# Nanobody variants against a clostridial nucleotidyltransferase domain protein

The target was a nucleotidyltransferase domain-containing protein from Clostridia, and the sequence used may represent one domain of it. The site was a largely helical surface with adjoining loops, mixing aromatic and charged side chains.

Target sequence: MSKVPEWKPSEDFIREYVRRVKEKEERLAARKKAALEKARAVAELLKKKYGAEKVMLYGSLAGWSRFHERSDIDIMVWGFKGDFWRMQVEVEETAFPFECSVVCEEAHNS

Starting nanobody (VHH): EVQLLESGGGLVQPGGSLRLSCAASGFTFSDYAMSWVRQAPGKGPEWVSGIARLRGRTYYADSVKGRFTISRDNSKNTLYLQMNSLRAEDTAVYYCARYTLSADSDSDDYRGQGTLVTVSS

The predicted pose of the binder on its target:
């Protein structure tokens, strides 16, 4: 700042700023990839064990908003069968370390 | 050997409170989701409440929501059920259970004798 006489940061400052931004983007991309892998495992669980007919991602992981470091896995399910308490426990363990929200929709509008 | 020892039951009037405890041993308590199940005379088992292992999320049967609170203390290997606003229909033997996840079936693992709660005027 003090060594740039008018509105221009130094090359060292620009290089460090770009490096920090790139590192953050790489961390978020890796986190998103890991979240997608867990989301697939949850969807498989819901279909195979809990009879789900349709499973959809929503929220930031599905691209409805910006994915960030605290973003969760958000899943909507149709045709869920079984014990909701047991499903919630298994989903939490399958999605760990991500939090995973499962919303059960009614099939009445289908 | 897995052991689950329930205590804290007794005779109480409607509207009263009791706190049940379940002392766990013989397994790594913090690795399991835990639950309370009750059995009234002449009836089958009824799931009451559950608590997850990871983030401690709690779940309740509709018949007890707002009246019962499940909690755990992993440092003491102990599960709790705080029962408030007790009703005659809460009369049952209460068991704690270790929830066992299985690819083929889910099961509650009942190891103790239970603790009797009698709610009577």
């Amino acid at each position: 700042m003090s060594k740039v006489p008018e509105w221009k940061p130094s090359e060292d400052f620009i290089r460090e700023y770009v490096r920090r931004v790139k590192e953050k983007e790489e961390r978020l991309a890796a986190r998103k990839k890991a979240a997608l892998e867990k989301a697939r495992a949850v969807a498989e669980l819901l279909k195979k064990k809990y009879g789900a007919e349709k499973v959809m991602l929503y929220g930031s992981l599905a691209g409805w908003s910006r994915f960030h470091e605290r973003s969760d896995i958000d899943i909507m399910v149709w045709g869920f069968k079984g014990d909701f308490w047991r499903m919630q426990v298994e989903v939490e363990e399958t999605a760990f370390p991500f939090e995973c929200s499962v919303v059960c929709e009614e099939a009445h509008n289908s | 050997e897995v052991q689950l020892l329930e205590s804290g039951g007794g005779l109480v009037q409607p509207g009263g409170s009791l706190r049940l405890s379940c002392a766990a041993s013989g397994f790594t308590f913090s690795d399991y989701a835990m639950s309370w199940v009750r059995q009234a005379p002449g009836k089958g088992p009824e799931w009451v409440s559950g608590i997850a292992r990871l983030r401690g999320r709690t779940y309740y049967a509709d018949s007890v929501k707002g009246r019962f609170t499940i909690s755990r203390d992993n440092s003491k290997n102990t599960l709790y059920l705080q029962m408030n606003s007790l009703r005659a229909e809460d009369t049952a033997v209460y068991y704690c259970a270790r929830y066992t996840l299985s690819a083929d079936s889910d099961s509650d693992d009942y190891r103790g004798q239970g603790t009797l709660v009698t709610v009577s005027s």

Numbering runs sequentially along each chain and follows no antibody scheme. At each step, a script made one or two mutations in the incumbent, the best nanobody so far. All structures and effects on binding described here came from computation, with nothing measured experimentally.

## CDR3, CDR2 and the helical face

Step 1 combined T100N and D106S in CDR3. Binder Thr100 had no stable contact, while Asp106 formed a salt bridge with target Lys49 and lay near the like-charged Glu90. The variant ranked worse. It could not be placed confidently on the target, so the cause remained unclear.

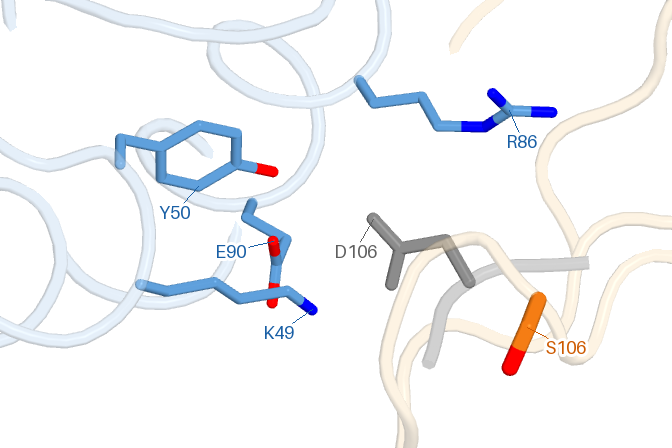
D106S overlaid on the earlier pose, with the old side chain gray, the new one orange, and target Lys49, Arg86 and Glu90 blue. Dashes in these pictures mark polar contacts in a single prediction; the text goes by what most predictions agree on, which may be fewer bonds.

Step 2 made L54N and Y59W in CDR2, where Leu54 lay against target Glu92, Glu93 and Phe96, and Tyr59 against target Trp85 and Gln88. The pair was predicted to weaken binding. No reliable pose emerged; lost nonpolar contact or added bulk could have contributed.

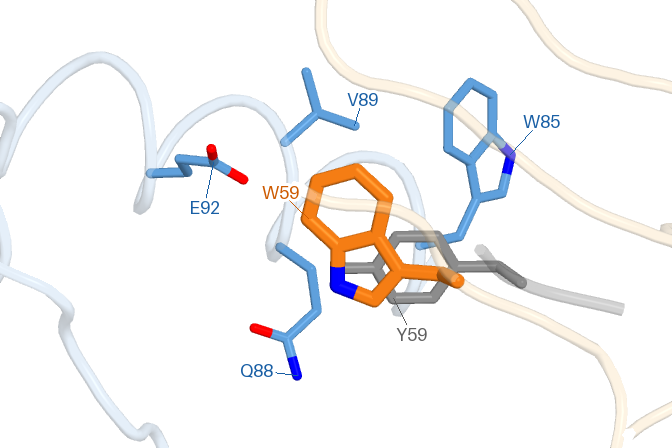
Y59W beside target Trp85 and Gln88.

Step 3 introduced Y99R and S102K. In CDR3, Tyr99 rested on target Trp85, Arg86 and Val89, and Ser102 grazed target Lys49. The predicted effect was negative. The pose was uncertain, but both mutations added positive charge near basic target residues, making repulsion plausible.

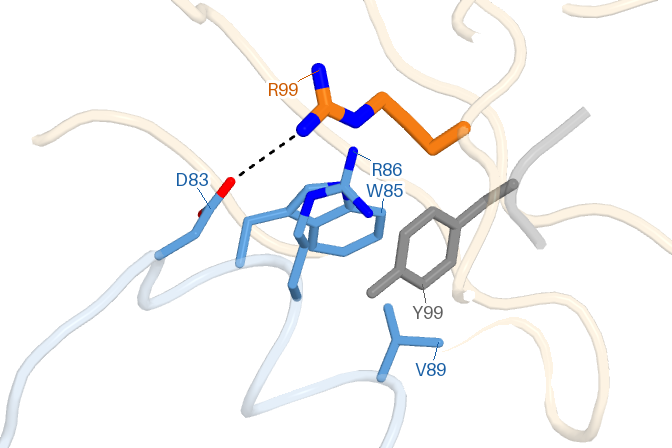
Y99R near target Trp85, Arg86 and Val89.

Step 4 paired G50L with L101M. Gly50 in CDR2 only brushed target Trp85, while Leu101 in CDR3 leaned on target Glu90. This combination ranked worse and gave no dependable pose. Leucine may have crowded the tryptophan, although neither mutation was tested alone.

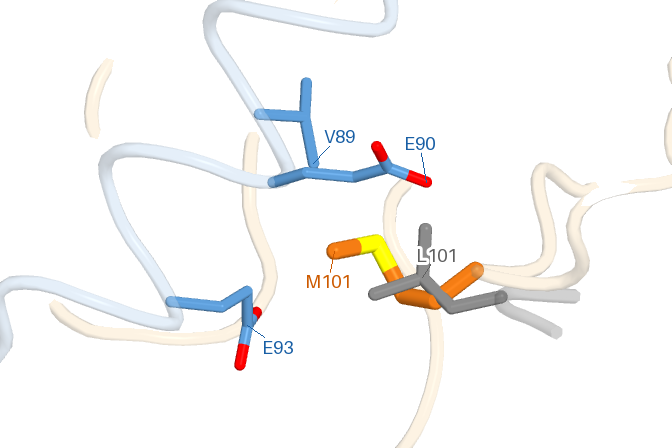
L101M with target Val89, Glu90 and Glu93.

In step 5, Y59L replaced the binder ring lying on target Trp85 and Gln88, and D106Q neutralized the partner of target Lys49. Together they were predicted to be damaging. Losing aromatic packing was one possible cause, but there was no trustworthy model to check it against.

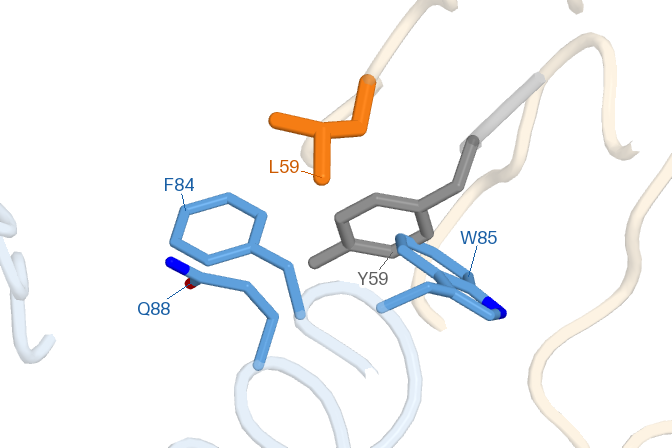
Y59L beside target Phe84, Trp85 and Gln88.

## Salt bridges and nonpolar contacts across the CDRs

Step 6 tested R53T at the CDR2 arginine that formed a salt bridge with target Glu93. Predicted binding weakened, and the nanobody's placement became uncertain. A short, neutral threonine probably could not replace that charge pairing.

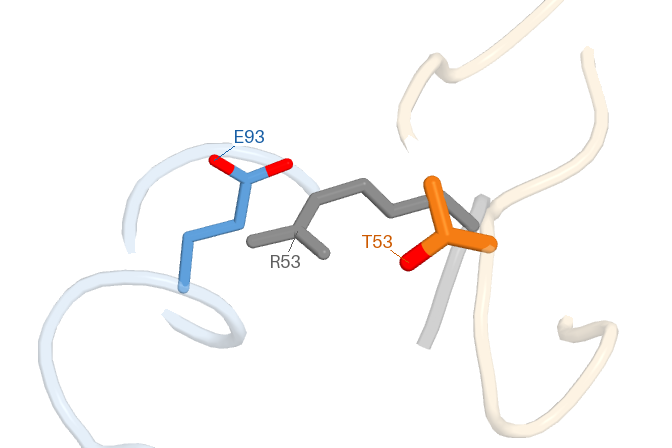
R53T overlaid on the earlier pose, with target Glu93.

Step 7 made A33V in CDR1, where alanine sat against target Trp85 and Val89. It ranked worse. Although no firm pose was available, the result suggested too little room for a branched side chain.

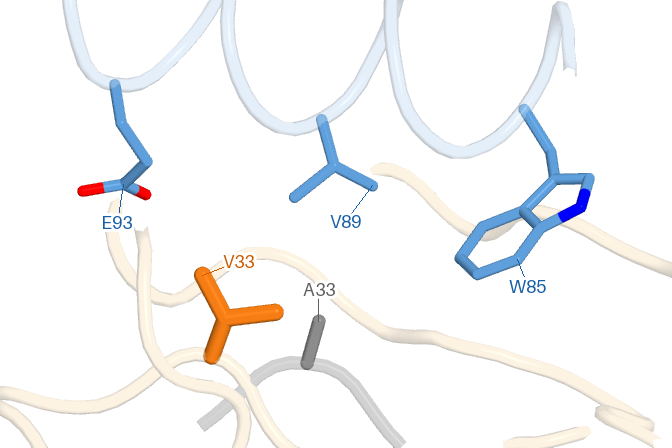
A33V next to target Trp85, Val89 and Glu93.

Step 8, L54Y, changed the CDR2 leucine touching target Glu92, Glu93 and Phe96. The mutation was predicted to be damaging, and its contacts could not be assigned. Tyrosine may have been too large or too polar for the space.

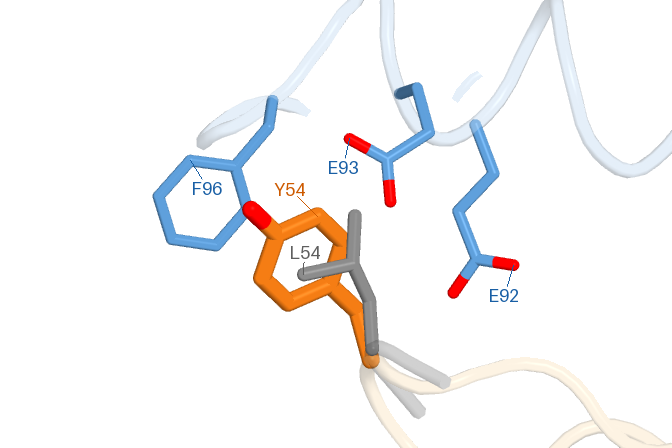
L54Y among target Glu92, Glu93 and Phe96.

Step 9 applied D106K and D108Q to the CDR3 aspartates paired with target Lys49 and Arg86, respectively. The predicted effect was negative, with no settled pose. Reversing one charge and removing another plausibly made the loop a poorer match for these basic residues.

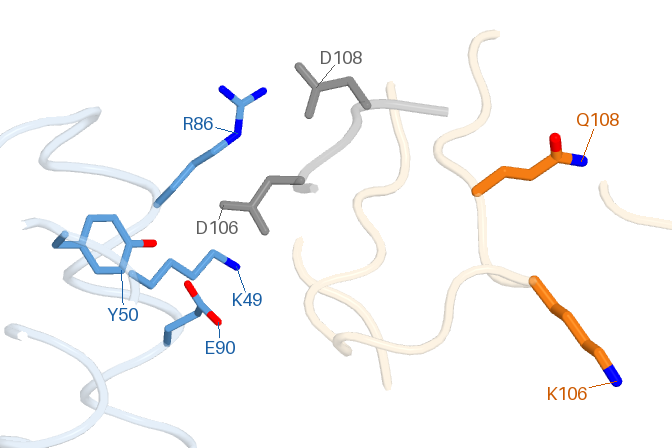
D106K and D108Q overlaid on the earlier pose, with target Lys49, Tyr50, Arg86 and Glu90.

Step 10 combined R53Y and L54Y, replacing the binder's salt bridge to target Glu93 and its leucine against target Glu92, Glu93 and Phe96. The variant ranked worse and could not be positioned reliably, consistent with the single mutations at these positions. The starting design remained the incumbent.

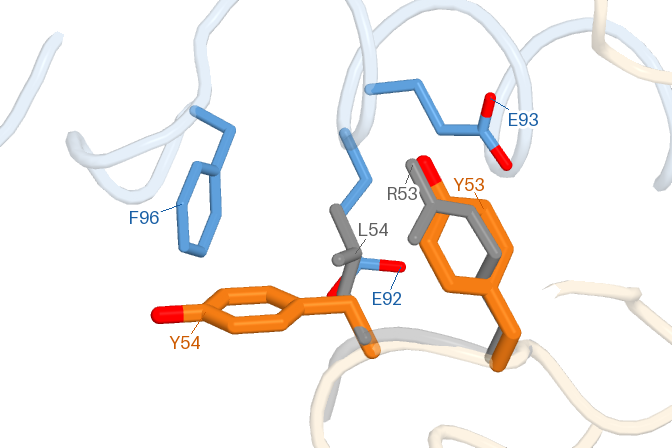
R53Y and L54Y overlaid on the earlier pose, with target Glu92, Glu93 and Phe96.

## Around target Glu92 and Arg86

Step 11 made A52T in CDR2, where alanine had only glancing contact with target Val89 and Glu92. It ranked far better and became the incumbent. Thr52 packed against target Trp85 and Glu92 and hydrogen-bonded to the latter. Binder Leu54 gained a backbone hydrogen bond to that glutamate, while binder Tyr59 reached target Phe84 and hydrogen-bonded to Gln88. Threonine probably filled spare space while supplying a polar partner for the carboxylate. This apparently outweighed two losses: the salt bridge from binder Arg55 to target Glu92, and the packing of binder Tyr99 on target Trp85.

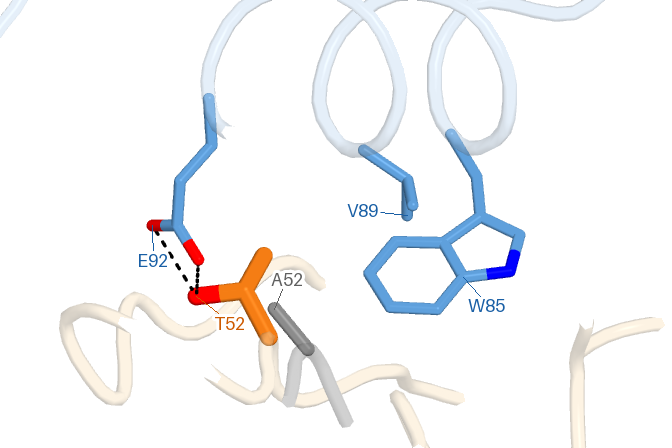
A52T with target Trp85, Val89 and Glu92.

Step 12 tested D106S alone. In this incumbent, Asp106 paired with target Lys49, made a backbone hydrogen bond to Arg86 and sat close to Glu90. The mutation was predicted to be tolerated, ranking about the same, and was not kept. Serine had no lasting target contact, so relief of charge repulsion may have offset the lost bonds.

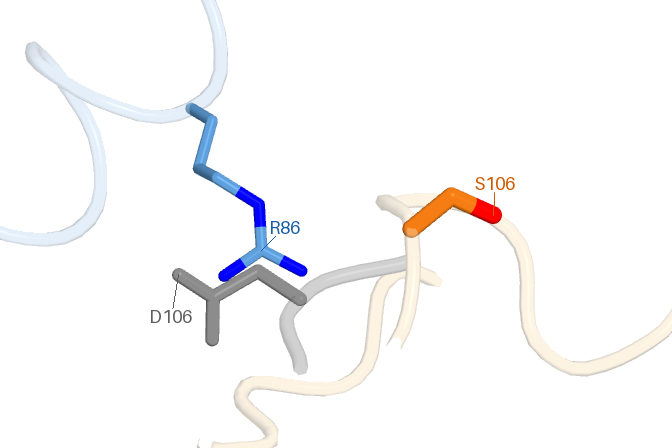
D106S near target Arg86, with the old binder overlaid on the new pose.

Step 13 joined Y99F to D106S. Binder Tyr99 lay on target Arg86 and Val89, and Asp106 still bridged to target Lys49. The pair was predicted to strengthen binding, and both mutations were carried forward alongside A52T. Phe99 kept the same packing partners, while Ser106 made no stable contact. Binder Thr100 gained a backbone hydrogen bond to target Arg86, and binder Leu101 lost contact with target Val89 and Glu93. Since D106S alone had changed little, removing the tyrosine hydroxyl probably drove the gain, perhaps by letting CDR3 settle differently.

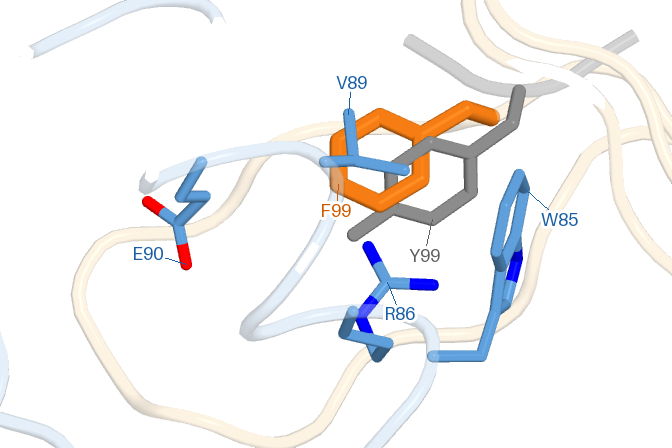
Y99F beside target Trp85, Arg86, Val89 and Glu90.

Step 14 made M34F and R55K. Met34 in CDR1 scarcely reached target Trp85; Arg55 in CDR2 lay against target Glu92 and Glu99, with hydrogen bonds to Glu92 and the Pro97 backbone. The predicted effect was neutral, and the incumbent stayed. Phe34 remained peripheral. Lys55 preserved the arginine's contacts, adding packing on target Phe96 and a salt bridge to Glu99, and binder Thr52 reached target Val89. These extra contacts brought no clear benefit, suggesting that either long, basic side chain could serve.

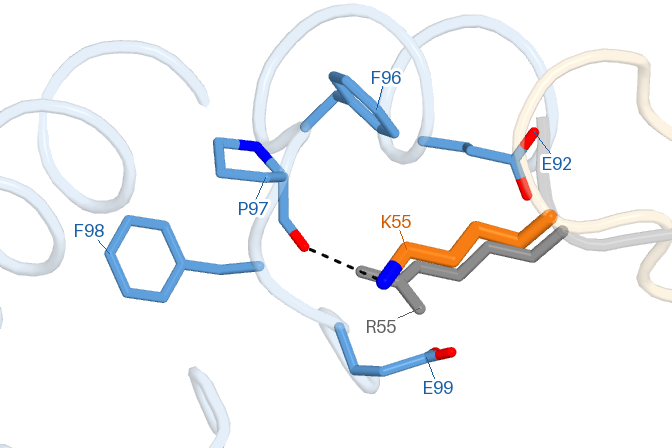
R55K with target Glu92, Phe96, Pro97 and Glu99.

## Target Trp85 and the CDR3 edge

Step 15 introduced F99H and L101R in CDR3, where Phe99 touched target Arg86 and Val89, and Leu101 touched target Glu90. The variant ranked far worse. His99 hydrogen-bonded to target Trp85 and packed on it and Val89, while Arg101 lay against target Glu93. The pose shifted: binder Arg53 moved toward target Glu92 and Phe96, binder Leu54 left target Glu93, and Thr52 lost its hydrogen bond. Replacing two hydrophobic CDR3 residues with polar ones seemingly disturbed CDR2 as well.

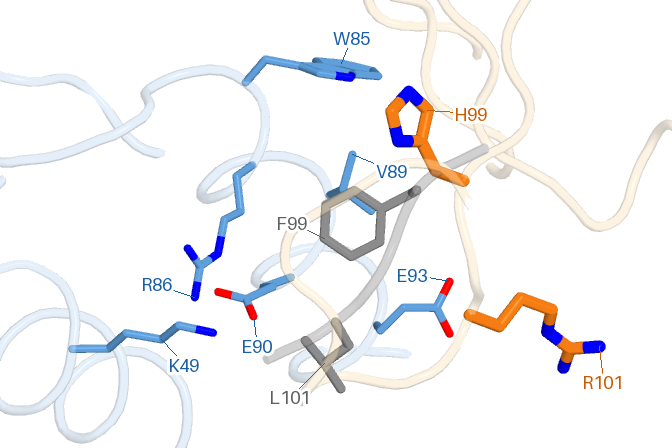
F99H and L101R with target Trp85, Arg86, Val89, Glu90 and Glu93.

Step 16, T52N, replaced the CDR2 threonine that touched target Trp85 and hydrogen-bonded to Glu92. It was predicted to weaken binding greatly. Asparagine retained those contacts and added target Val89, and binder Phe99 reached Trp85. However, binder Ser35 lost its packing on that tryptophan, and target Glu92 lost both its bond to the binder's Leu54 backbone and its packing with Arg55. Threonine's shape therefore seemed to matter beyond its ability to hydrogen-bond.

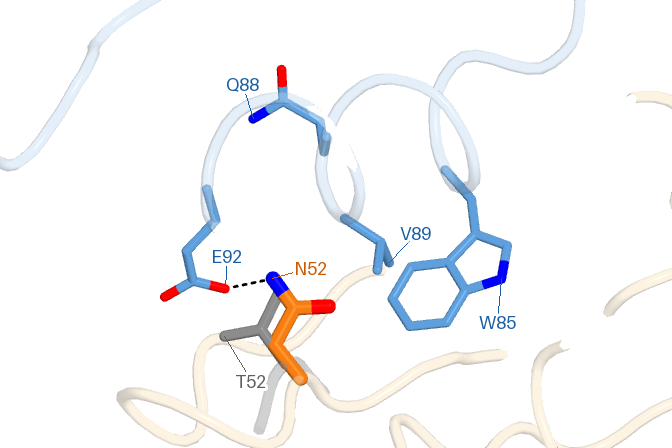
T52N among target Trp85, Gln88, Val89 and Glu92.

Step 17 paired S102G with S107A in CDR3. Ser102 made a backbone hydrogen bond to target Lys49, and Ser107 skimmed target Arg86. The ranking was essentially unchanged, so neither was retained. Gly102 only grazed target Lys49 and Glu90, and Ala107 had no persistent contact, suggesting that these serines contributed little.

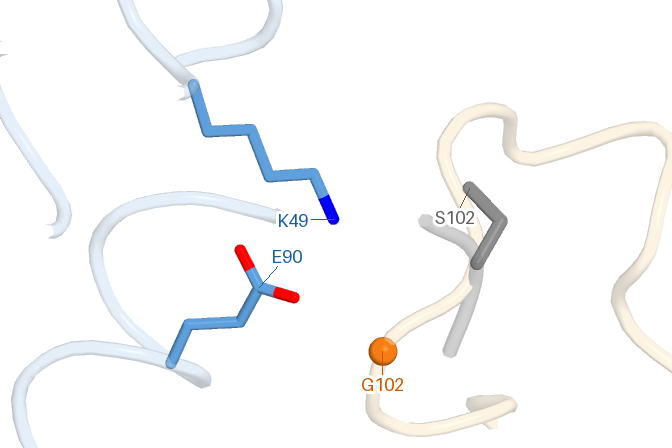
S102G near target Lys49 and Glu90.

Step 18 made S35Y at a CDR1 serine resting against target Trp85. It was predicted to be tolerated, without displacing the incumbent. Tyrosine kept that contact, while binder Phe99 and Leu101 gained packing on target Trp85 and Glu93, respectively. There appeared to be room for a ring, but no reward for it.

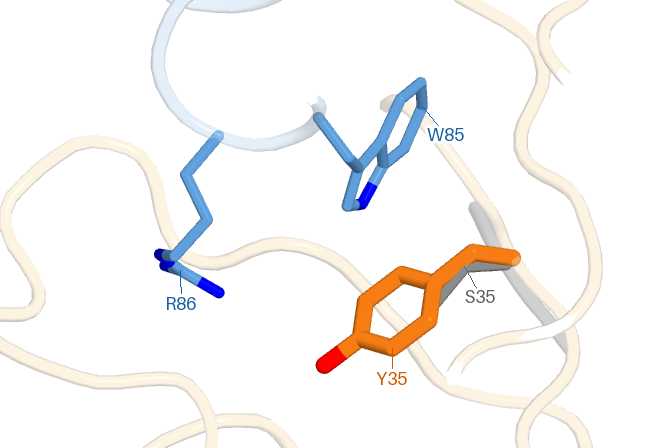
S35Y beside target Trp85 and Arg86.

Step 19 combined F99G and T100Y. Binder Phe99 lay on target Arg86 and Val89, and the backbone of Thr100 hydrogen-bonded to that arginine. The predicted effect was negative. Gly99 made a backbone hydrogen bond to target Trp85, while Tyr100 took over the ring's packing and hydrogen-bonded to target Arg86 and Glu90. The pose shifted, however, costing binder Thr52 its hydrogen bond and Arg53 its salt bridge. Moving the ring along CDR3 probably pulled CDR2 out of register.

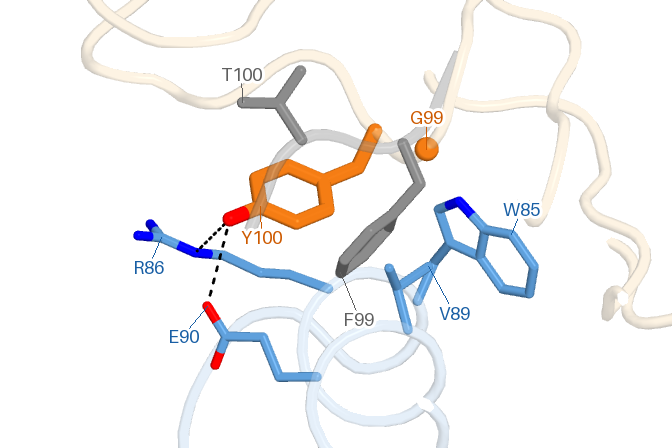
F99G and T100Y with target Trp85, Arg86, Val89 and Glu90, the old binder overlaid on the new pose.

## The whole interface

The best design came from step 13 and carried A52T, Y99F and D106S. It ranked far better than the start, and its interface was predicted with moderate confidence.

Final nanobody: EVQLLESGGGLVQPGGSLRLSCAASGFTFSDYAMSWVRQAPGKGPEWVSGITRLRGRTYYADSVKGRFTISRDNSKNTLYLQMNSLRAEDTAVYYCARFTLSADSSSDDYRGQGTLVTVSS

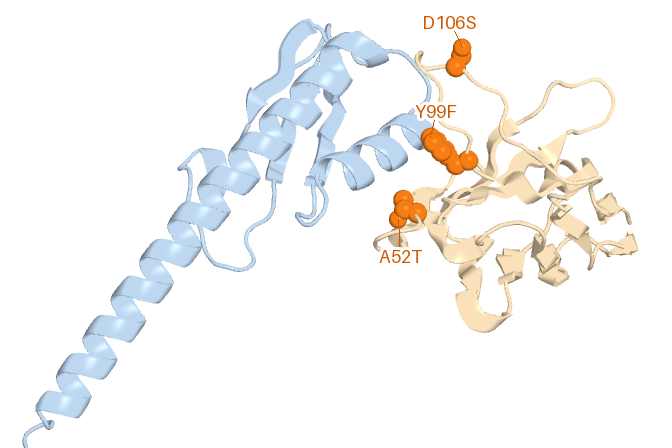
The final complex, with the target pale blue, the binder pale orange and side chains differing from the start as orange spheres.

In CDR2, the predictions favored a compact threonine at position 52, touching target Trp85 and hydrogen-bonding to Glu92. Around it, they favored Arg53 paired with target Glu93, leucine at 54 against target Phe96, and a long, basic residue at 55. Binder Arg57 bridged to target Glu99 but was never varied. Target Trp85 was surrounded by the binder's small Ala33, a more permissive position 35, and aromatic Trp47 and Tyr59, though neither ring was tested alone.

In CDR3, the predictions favored phenylalanine at 99 over target Arg86 and Val89, with Leu101 retained against target Glu90. An aspartate paired with Arg86 in both the starting binder (Asp108) and the final one (Asp109). Positions 102, 106 and 107 tolerated small residues once Thr52 was present.

The predictions argued against valine at 33, asparagine at 52, tyrosine at 54 and loss of Arg53. They also disfavored every combination that put lysine or arginine into CDR3, and those that shifted the pose at the expense of Thr52's hydrogen bond to target Glu92.